The target is a calcineurin-like phosphoesterase domain-containing protein from a Latescibacteria bacterium.

Target sequence: MILTGHYHRNRISLYHDCLILDTACLIGYPMGFREIWIGDNGTFRTRFHTLDLPDVIKTSYARSTPEENAGWAGKPEDRDAEMRLPRWRE

Starting binder sequence: ETEYILIGNNLGGDGLFLVFLRRRRSRDSRRRLRRVIARRATRAVRAYVDDGDADDLRRSLARIARFARDNGFDVRPVAATVPVRVER

Folding the sequences together gives this model.
């Protein structure tokens, strides 16, 4: 599993059986952070939590197109998900 | 159960926090920590939006990381991409 904030977006993807989690910015729309749980049986869960800054978030949202904002926020399944982790060698 | 808390930072880098929870940690303790982190991150971002002070934002995030460590979490700053392994 790889964790990155480099692309400033919420995304969950698989690359060669490695789960990759992109997390959106703290200081730009949608303005939040990601919580991750990994269970002993390989169950994976994640939730994205937005900051309680509705006025700032609204202003940040207005600076971009709906398409750009949707790309950064990700789909619901890119923000909140539960799945069995793919097999890995560890 | 292992827990990671990621905070994205796009001021000159990707400052992510990893919070590693030991198996015995209760759901209530985890929720309390998350709420404190969220509140402190909210205040830090509000101040940054108001003042534009990137160094103060970095200091505030470091204080949040220190808070998590003082509460028994293994906190690792993440610059860009960090492989995370799950113990079998």
């Amino acid at each position: 599993m790889i964790l990155t904030g480099h692309y400033h977006r919420n995304r969950i993807s698989l690359y060669h059986d490695c789960l990759i989690l992109d997390t959106a910015c703290l200081i730009g729309y949608p303005m939040g952070f990601r919580e991750i749980w990994i269970g002993d049986n390989g169950t994976f869960r994640t939730r994205f939590h937005t900051l309680d800054l509705p006025d700032v978030i609204k202003t940040s949202y207005a600076r971009s197109t709906p398409e750009e904002n949707a790309g950064w926020a990700g789909k619901p399944e890119d923000r909140d998900a539960e799945m069995r982790l793919p097999r890995w060698r560890e | 159960e292992t827990e990671y808390i990621l905070i994205g930072n796009n001021l000159g880098g990707d400052g992510l926090f990893l919070v590693f929870l030991r198996r015995r940690r209760s759901r209530d303790s985890r929720r309390r920590l998350r709420r404190v982190i969220a509140r402190r991150a909210t205040r830090a971002v509000r101040a940054y939006v108001d003042d534009g002070d990137a160094d103060d934002l970095r200091r505030s995030l470091a204080r949040i990381a220190r808070f998590a460590r003082d509460n028994g979490f293994d906190v690792r700053p993440v610059a860009a991409t960090v492989p995370v392994r799950v113990e079998r």

The structures here are computed models, and each verdict comes from predicted interface quality, not from a measured affinity.

### Variant 1: A80D

The first mutation is A80D, in the binder loop that leads into strand 3. In the starting design, A80 reaches the target only through its backbone, which hydrogen-bonds to T4. The methyl side chain adds nothing.

The mutation is favored by the calculation, and A80D is carried forward. D80 keeps the backbone bond to T4, pairs backbone to backbone with the target's G5, and gains a hydrogen bond to H6. Nearby, the binder's N9 side chain now bonds to the backbone of G5. A likely reason is that an acidic side chain gives the polar H6 a partner that alanine could not.

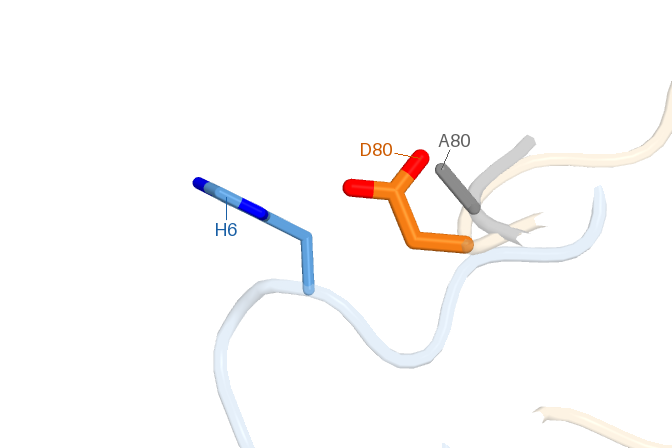
Close-up of A80D beside target residue H6, with the old side chain gray, the new one orange and the target residue blue. In every panel, a dashed line is a polar contact in that particular model; a bond that most other predictions lack is treated as absent in the text.

### Variant 2: R34E

R34 sits on binder helix 1. In the best design so far it forms a salt bridge with the target's E35 and lies against F33, E35 and H49. R34E reverses its charge.

Predicted affinity falls sharply, so R34 stays. E34 now faces E35 with the same negative charge, and its contacts with F33 and H49 are gone. The binder's Y4 also loses its hydrogen bond to E35. Repulsion between two acids in place of an attraction is the probable cause.

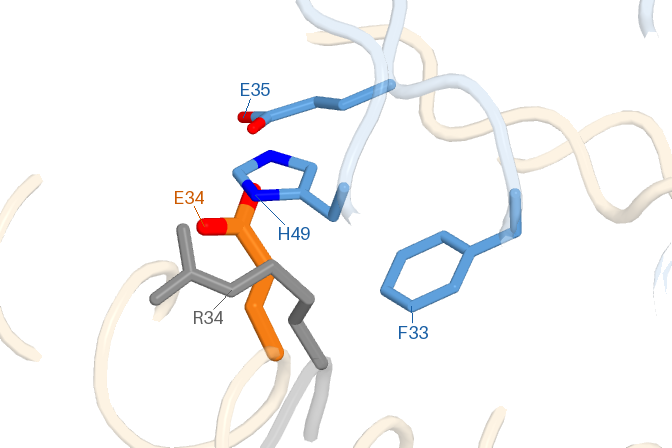
Close-up of R34E with target residues F33, E35 and H49.

### Variant 3: Y4R and I7W

This variant changes two residues on strand 1. Y4 hydrogen-bonds to the target's E35 and rests against E35 and W37. I7 nestles among L3, T23, R34 and I36, and its backbone pairs with that of R34. The mutations are Y4R and I7W.

The pair is disfavored by the calculation, and neither mutation is kept. The modelled pose shifts: R4 only grazes I38, W7 finds no lasting contact, and backbone pairings by the binder's E3 and I5 disappear. Tryptophan may be too bulky for the place isoleucine filled, but with both residues changed at once, the blame cannot be divided.

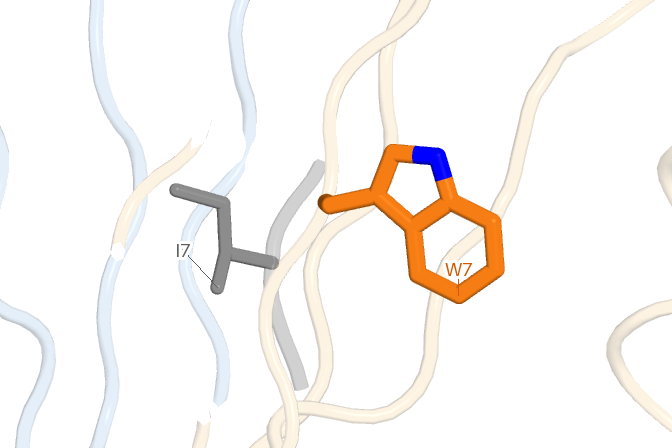
Close-up of I7W, with the old binder laid onto the new pose and no target residue near enough to be drawn.

### Variant 4: E3L and R46W

E3, on strand 1, pairs backbone to backbone with the target's I38 and also touches its side chain. R46, on helix 1, forms a salt bridge with D55 and rests against L53. The mutations are E3L and R46W.

Predicted affinity hardly moves, and the best design so far stands. L3 keeps both kinds of contact with I38. W46 still covers L53 but gives up the salt bridge. The larger hydrophobic surfaces may offset the lost charge pairing, though the variant cannot show how each mutation does alone.

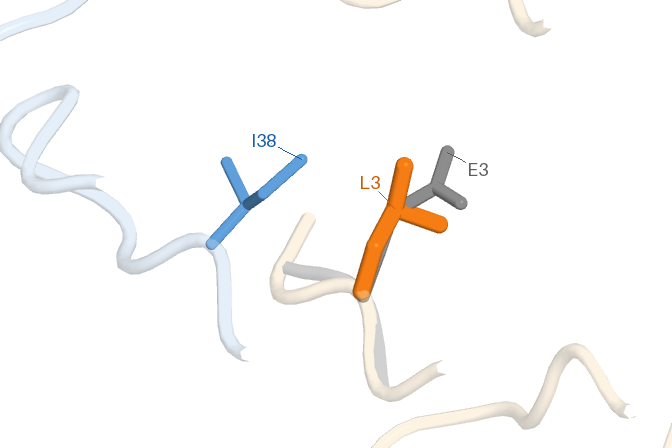
Close-up of E3L at target residue I38.

### Variant 5: N9Q

N9 lies on strand 1 where the target's loops come close. Its side chain hydrogen-bonds to the backbone of G5 and T23, its backbone pairs with L26, and it sits snugly against G5, A24 and C25. N9Q keeps the amide but lengthens the side chain by one carbon.

The calculation disfavors the swap, and N9 is retained. Q9 makes only slight contact with L26, and the hydrogen bonds are lost. Farther along the strand, E3 loses its pairing with I38 and Y4 its bond to E35. The same chemical group on a longer chain apparently does not fit this tight spot.

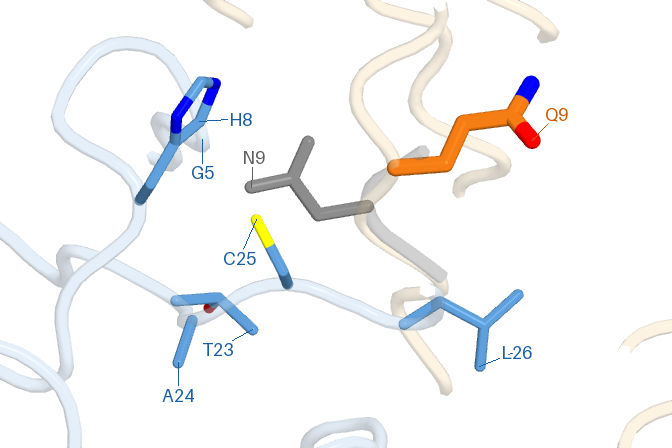
Close-up of N9Q with target residues G5, H8, T23, A24, C25 and L26.

### Variant 6: Y4I and I7T

Strand 1 changes at the same two positions as in variant 3, this time to Y4I and I7T. The residues replaced are Y4, with its hydrogen bond to E35 and its contact with W37, and I7, with its hydrophobic surroundings and backbone pairing to R34.

Predicted affinity falls, and both original residues remain. I4 pairs with the backbone of I36 and touches I36 and I38, while T7 rests against L26 and F33. Contacts therefore exist, but they are different ones, and E3 and I5 lose their earlier backbone pairings. Isoleucine cannot replace tyrosine's hydroxyl, which may explain part of the loss; the share due to I7T is unknown.

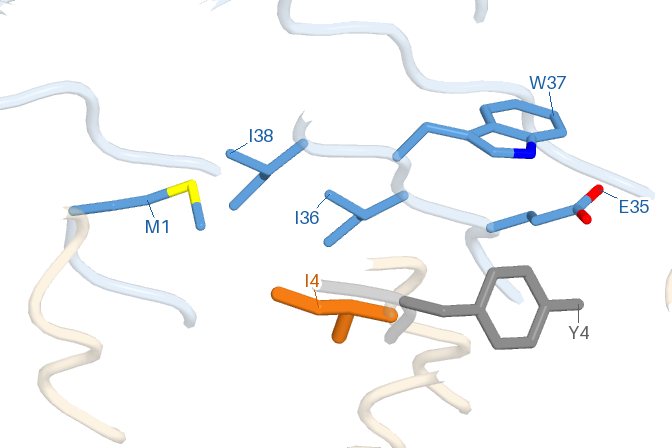
Close-up of Y4I with target residues M1, E35, I36, W37 and I38.

### Variant 7: Y4D

Here Y4 changes alone. The tyrosine offers a hydroxyl to E35 and an aromatic ring to W37; Y4D replaces it with a short acid.

The result is again a drop in predicted affinity, and Y4 is kept. D4 forms a backbone pairing with I38 but has no side-chain contact with E35 or W37. The binder's L6 takes over the pairing with I36, another sign that the strand has rearranged. Aspartate lacks the ring and brings a negative charge to a neighborhood that already holds E35, so it is a poor chemical match.

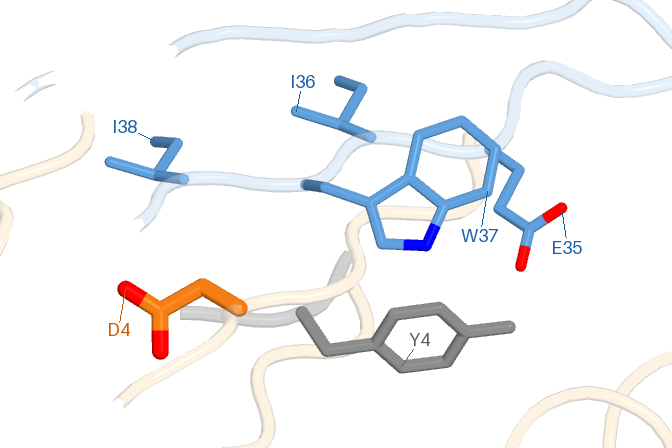
Close-up of Y4D with target residues E35, I36, W37 and I38.

### Variant 8: R34Q

R34 on helix 1 comes up again, with its salt bridge to E35 and its contacts with F33, E35 and H49. R34Q removes the positive charge but leaves a polar side chain.

This mutation is disfavored, though less severely than R34E, and the arginine stays. Q34 still touches F33 but no longer reaches E35 or H49, and Y4 loses its bond to E35. The two variants together fit a simple reading: losing the positive charge opposite E35 hurts, and putting a negative one there hurts more.

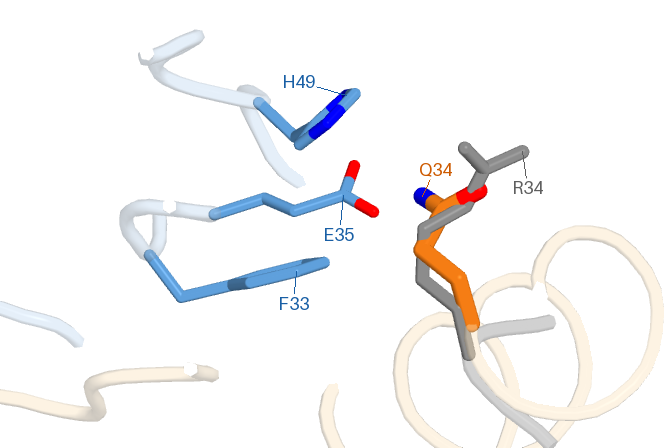
Close-up of R34Q with target residues F33, E35 and H49.

### Variant 9: E1G and I7V

E1, at the binder's start, makes only faint contact with I38, G39 and D40. I7 sits among L3, T23, R34 and I36, with its backbone paired to R34. The mutations are E1G and I7V.

Predicted affinity rises, and both mutations join A80D in the best design so far. G1 still brushes I38 and D40. V7 keeps the backbone pairing with R34 and its contact with T23, while giving up some of isoleucine's other contacts. Valine is a slightly smaller residue that suits a strand well, which may help, but the gain belongs to the pair and cannot be assigned to either one.

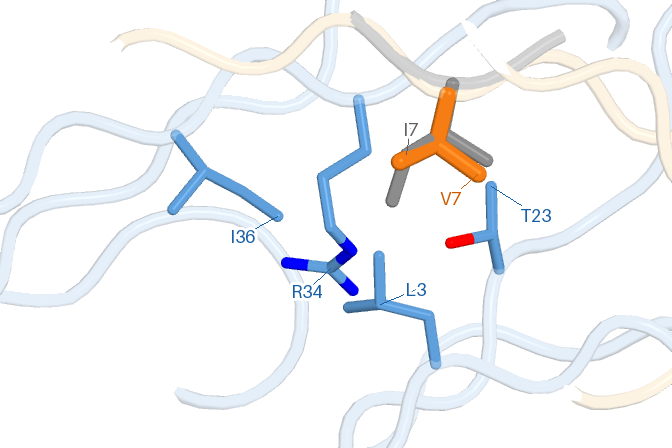
Close-up of I7V with target residues L3, T23, R34 and I36.

### Variant 10: L11N and A41L

L11, in the loop after strand 1, rests against the target's H8, C25 and I27. A41, on helix 1, has no steady contact with the target. The mutations are L11N and A41L.

The calculation sees no real difference, so neither is adopted. N11 exchanges leucine's hydrophobic contacts for a hydrogen bond to H8, and L41 reaches L26 and F33. The added contacts bring no predicted benefit, and the contacts alone do not explain why.

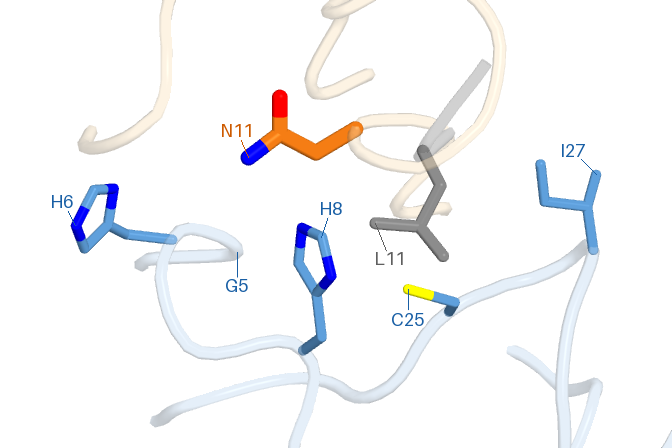
Close-up of L11N with target residues G5, H6, H8, C25 and I27.

### Variant 11: R46K

R46 on helix 1 bridges to D55 and covers L53. R46K retains the positive charge on a differently shaped side chain.

Predicted affinity is essentially unchanged, and R46 stays. K46 still lies against L53, but the salt bridge to D55 is absent from the model. As in variant 4, the contact with L53 survives without that bridge, which suggests that the bridge contributes little to the prediction.

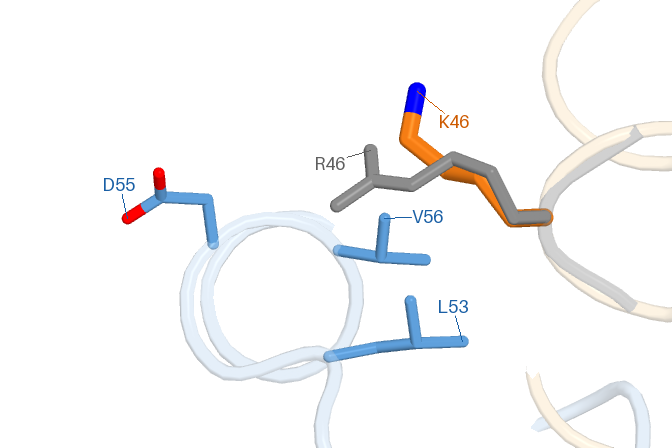
Close-up of R46K with target residues L53, D55 and V56.

### Variant 12: Y4L

Y4 is replaced by itself once more, now in the design carrying V7. Y4L swaps the ring that touches W37, and the hydroxyl that bonds to E35, for a plain hydrophobic side chain.

Predicted affinity drops heavily, and Y4 remains. L4 pairs with the backbone of I36 and rests against it, but has nothing to offer E35. V7 also loses its contact with T23, and N9 its bond to the backbone there. Hydrophobicity alone does not seem to make up for tyrosine's combination of ring and hydroxyl.

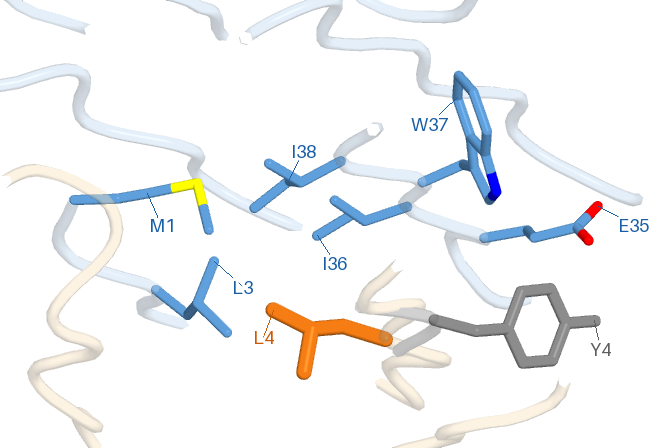
Close-up of Y4L with target residues M1, L3, E35, I36, W37 and I38.

### Variant 13: T2Q

T2 lies in the loop before strand 1 and hydrogen-bonds to the target's D40 through both its backbone and its side chain. T2Q puts a longer polar side chain there.

The mutation is disfavored, and T2 is kept. Q2 pairs backbone to backbone with I38 instead, leaving G1 to make a backbone bond to D40. The compact hydroxyl of threonine seems better suited to D40 than glutamine's longer amide.

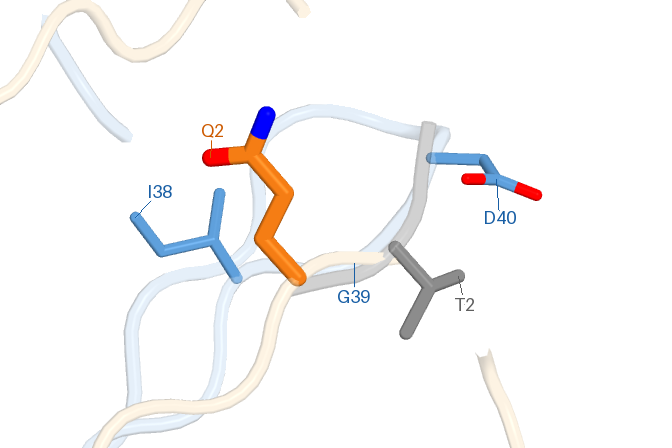
Close-up of T2Q with target residues I38, G39 and D40.

### Variant 14: E3A and D80H

E3 pairs with the backbone of I38. D80, the residue introduced in variant 1, bonds through its backbone to T4 and G5 and also hydrogen-bonds to H6. The mutations are E3A and D80H.

Predicted affinity falls, and E3 and D80 both stay. A3 preserves the pairing with I38. H80 keeps the backbone bonds and lies against H6, but the hydrogen bond to H6 is gone. That loss is a plausible cause, since histidine lacks aspartate's negative charge, yet E3A may contribute too.

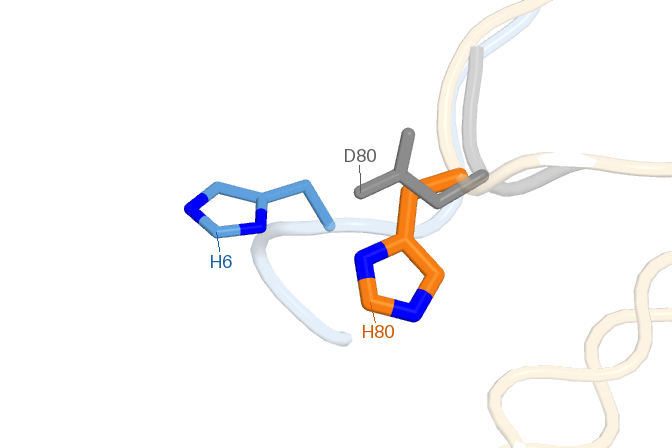
Close-up of D80H at target residue H6.

### Variant 15: L11N

This variant tests L11N without A41L. The leucine touches H8, C25 and I27.

Once again the prediction barely changes, and L11 is left in place. N11 makes only light contact with G5, H6, H8 and C25, without the hydrogen bond to H8 seen in variant 10. This loop position appears tolerant, perhaps because leucine's contacts there carry little weight.

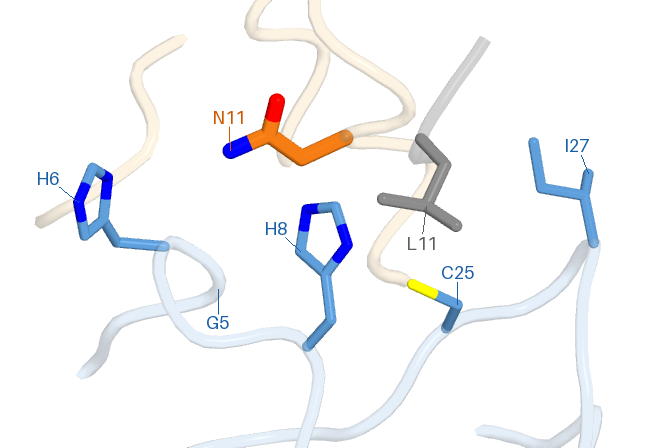
Close-up of L11N on its own, with target residues G5, H6, H8, C25 and I27.

### Variant 16: I5T and L6A

These neighbors lie mid-strand 1. I5 pairs with the backbone of I36 and rests against its side chain; L6 covers F33 and E35. The mutations are I5T and L6A.

The pair is strongly disfavored, and neither mutation is kept. T5 only skims I36 and W37, while A6 takes over the pairing with I36. E3 loses its bond to I38, and Y4 its contacts with E35. Cutting back two hydrophobic side chains probably weakens the strand's hold, although their separate effects are unresolved.

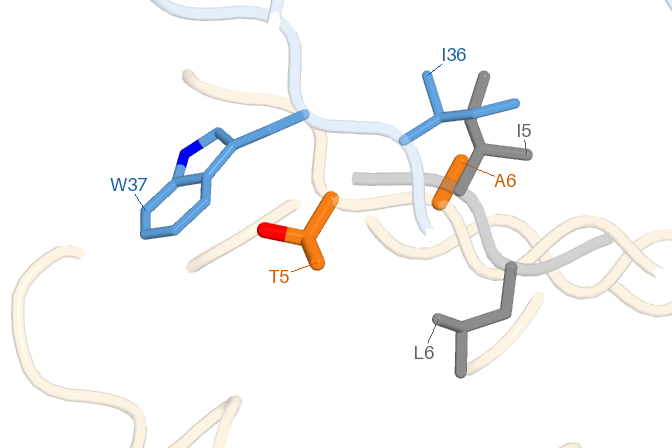
Close-up of I5T and L6A with target residues I36 and W37, the old binder laid onto the new pose.

### The resulting design

The overall best is the design from variant 9, carrying E1G, I7V and A80D. Its predicted affinity is far better than that of the starting design.

Final binder sequence: GTEYILVGNNLGGDGLFLVFLRRRRSRDSRRRLRRVIARRATRAVRAYVDDGDADDLRRSLARIARFARDNGFDVRPVADTVPVRVER

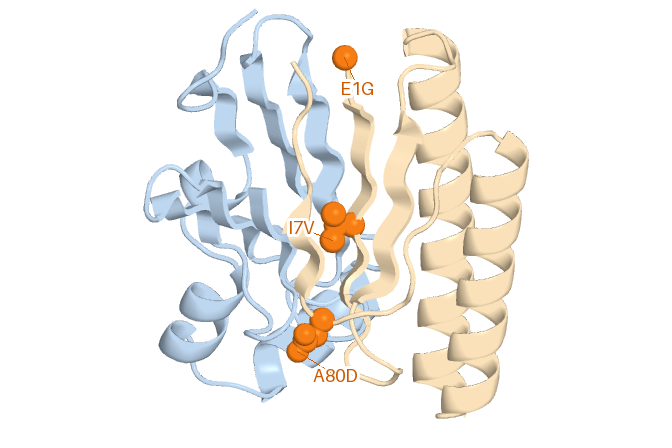
The whole final complex, target pale blue and binder pale orange, with the side chains that differ from the start (E1G, I7V, A80D) as orange spheres.

### What this target wants from a binder

The predictions favor a binder strand laid along the target's F33–I38 strand, with a helix beside it. At position 4, keep tyrosine: it serves both E35 and W37, and every replacement tried scores worse, alone or in a pair. At position 34, keep a positive charge opposite E35; a neutral side chain is worse, and an acid much worse.

Close to the target's loops, fit matters more than reach. Asparagine at 9 and threonine at 2 are both favored over the longer glutamine. At position 80, aspartate beside H6 beats alanine; histidine looks weaker, though it was tried only alongside E3A. At position 7, valine is the promising choice, but it arrived together with E1G, while the tryptophan and threonine variants also changed Y4. Positions 5 and 6 seem to need their larger hydrophobic side chains, a lesson from one double mutation.

Positions 11 and 46 are more forgiving and may be places to adjust other properties. Avoid placing acids near E35, trimming the middle of strand 1, or assuming that an extra contact must improve the prediction.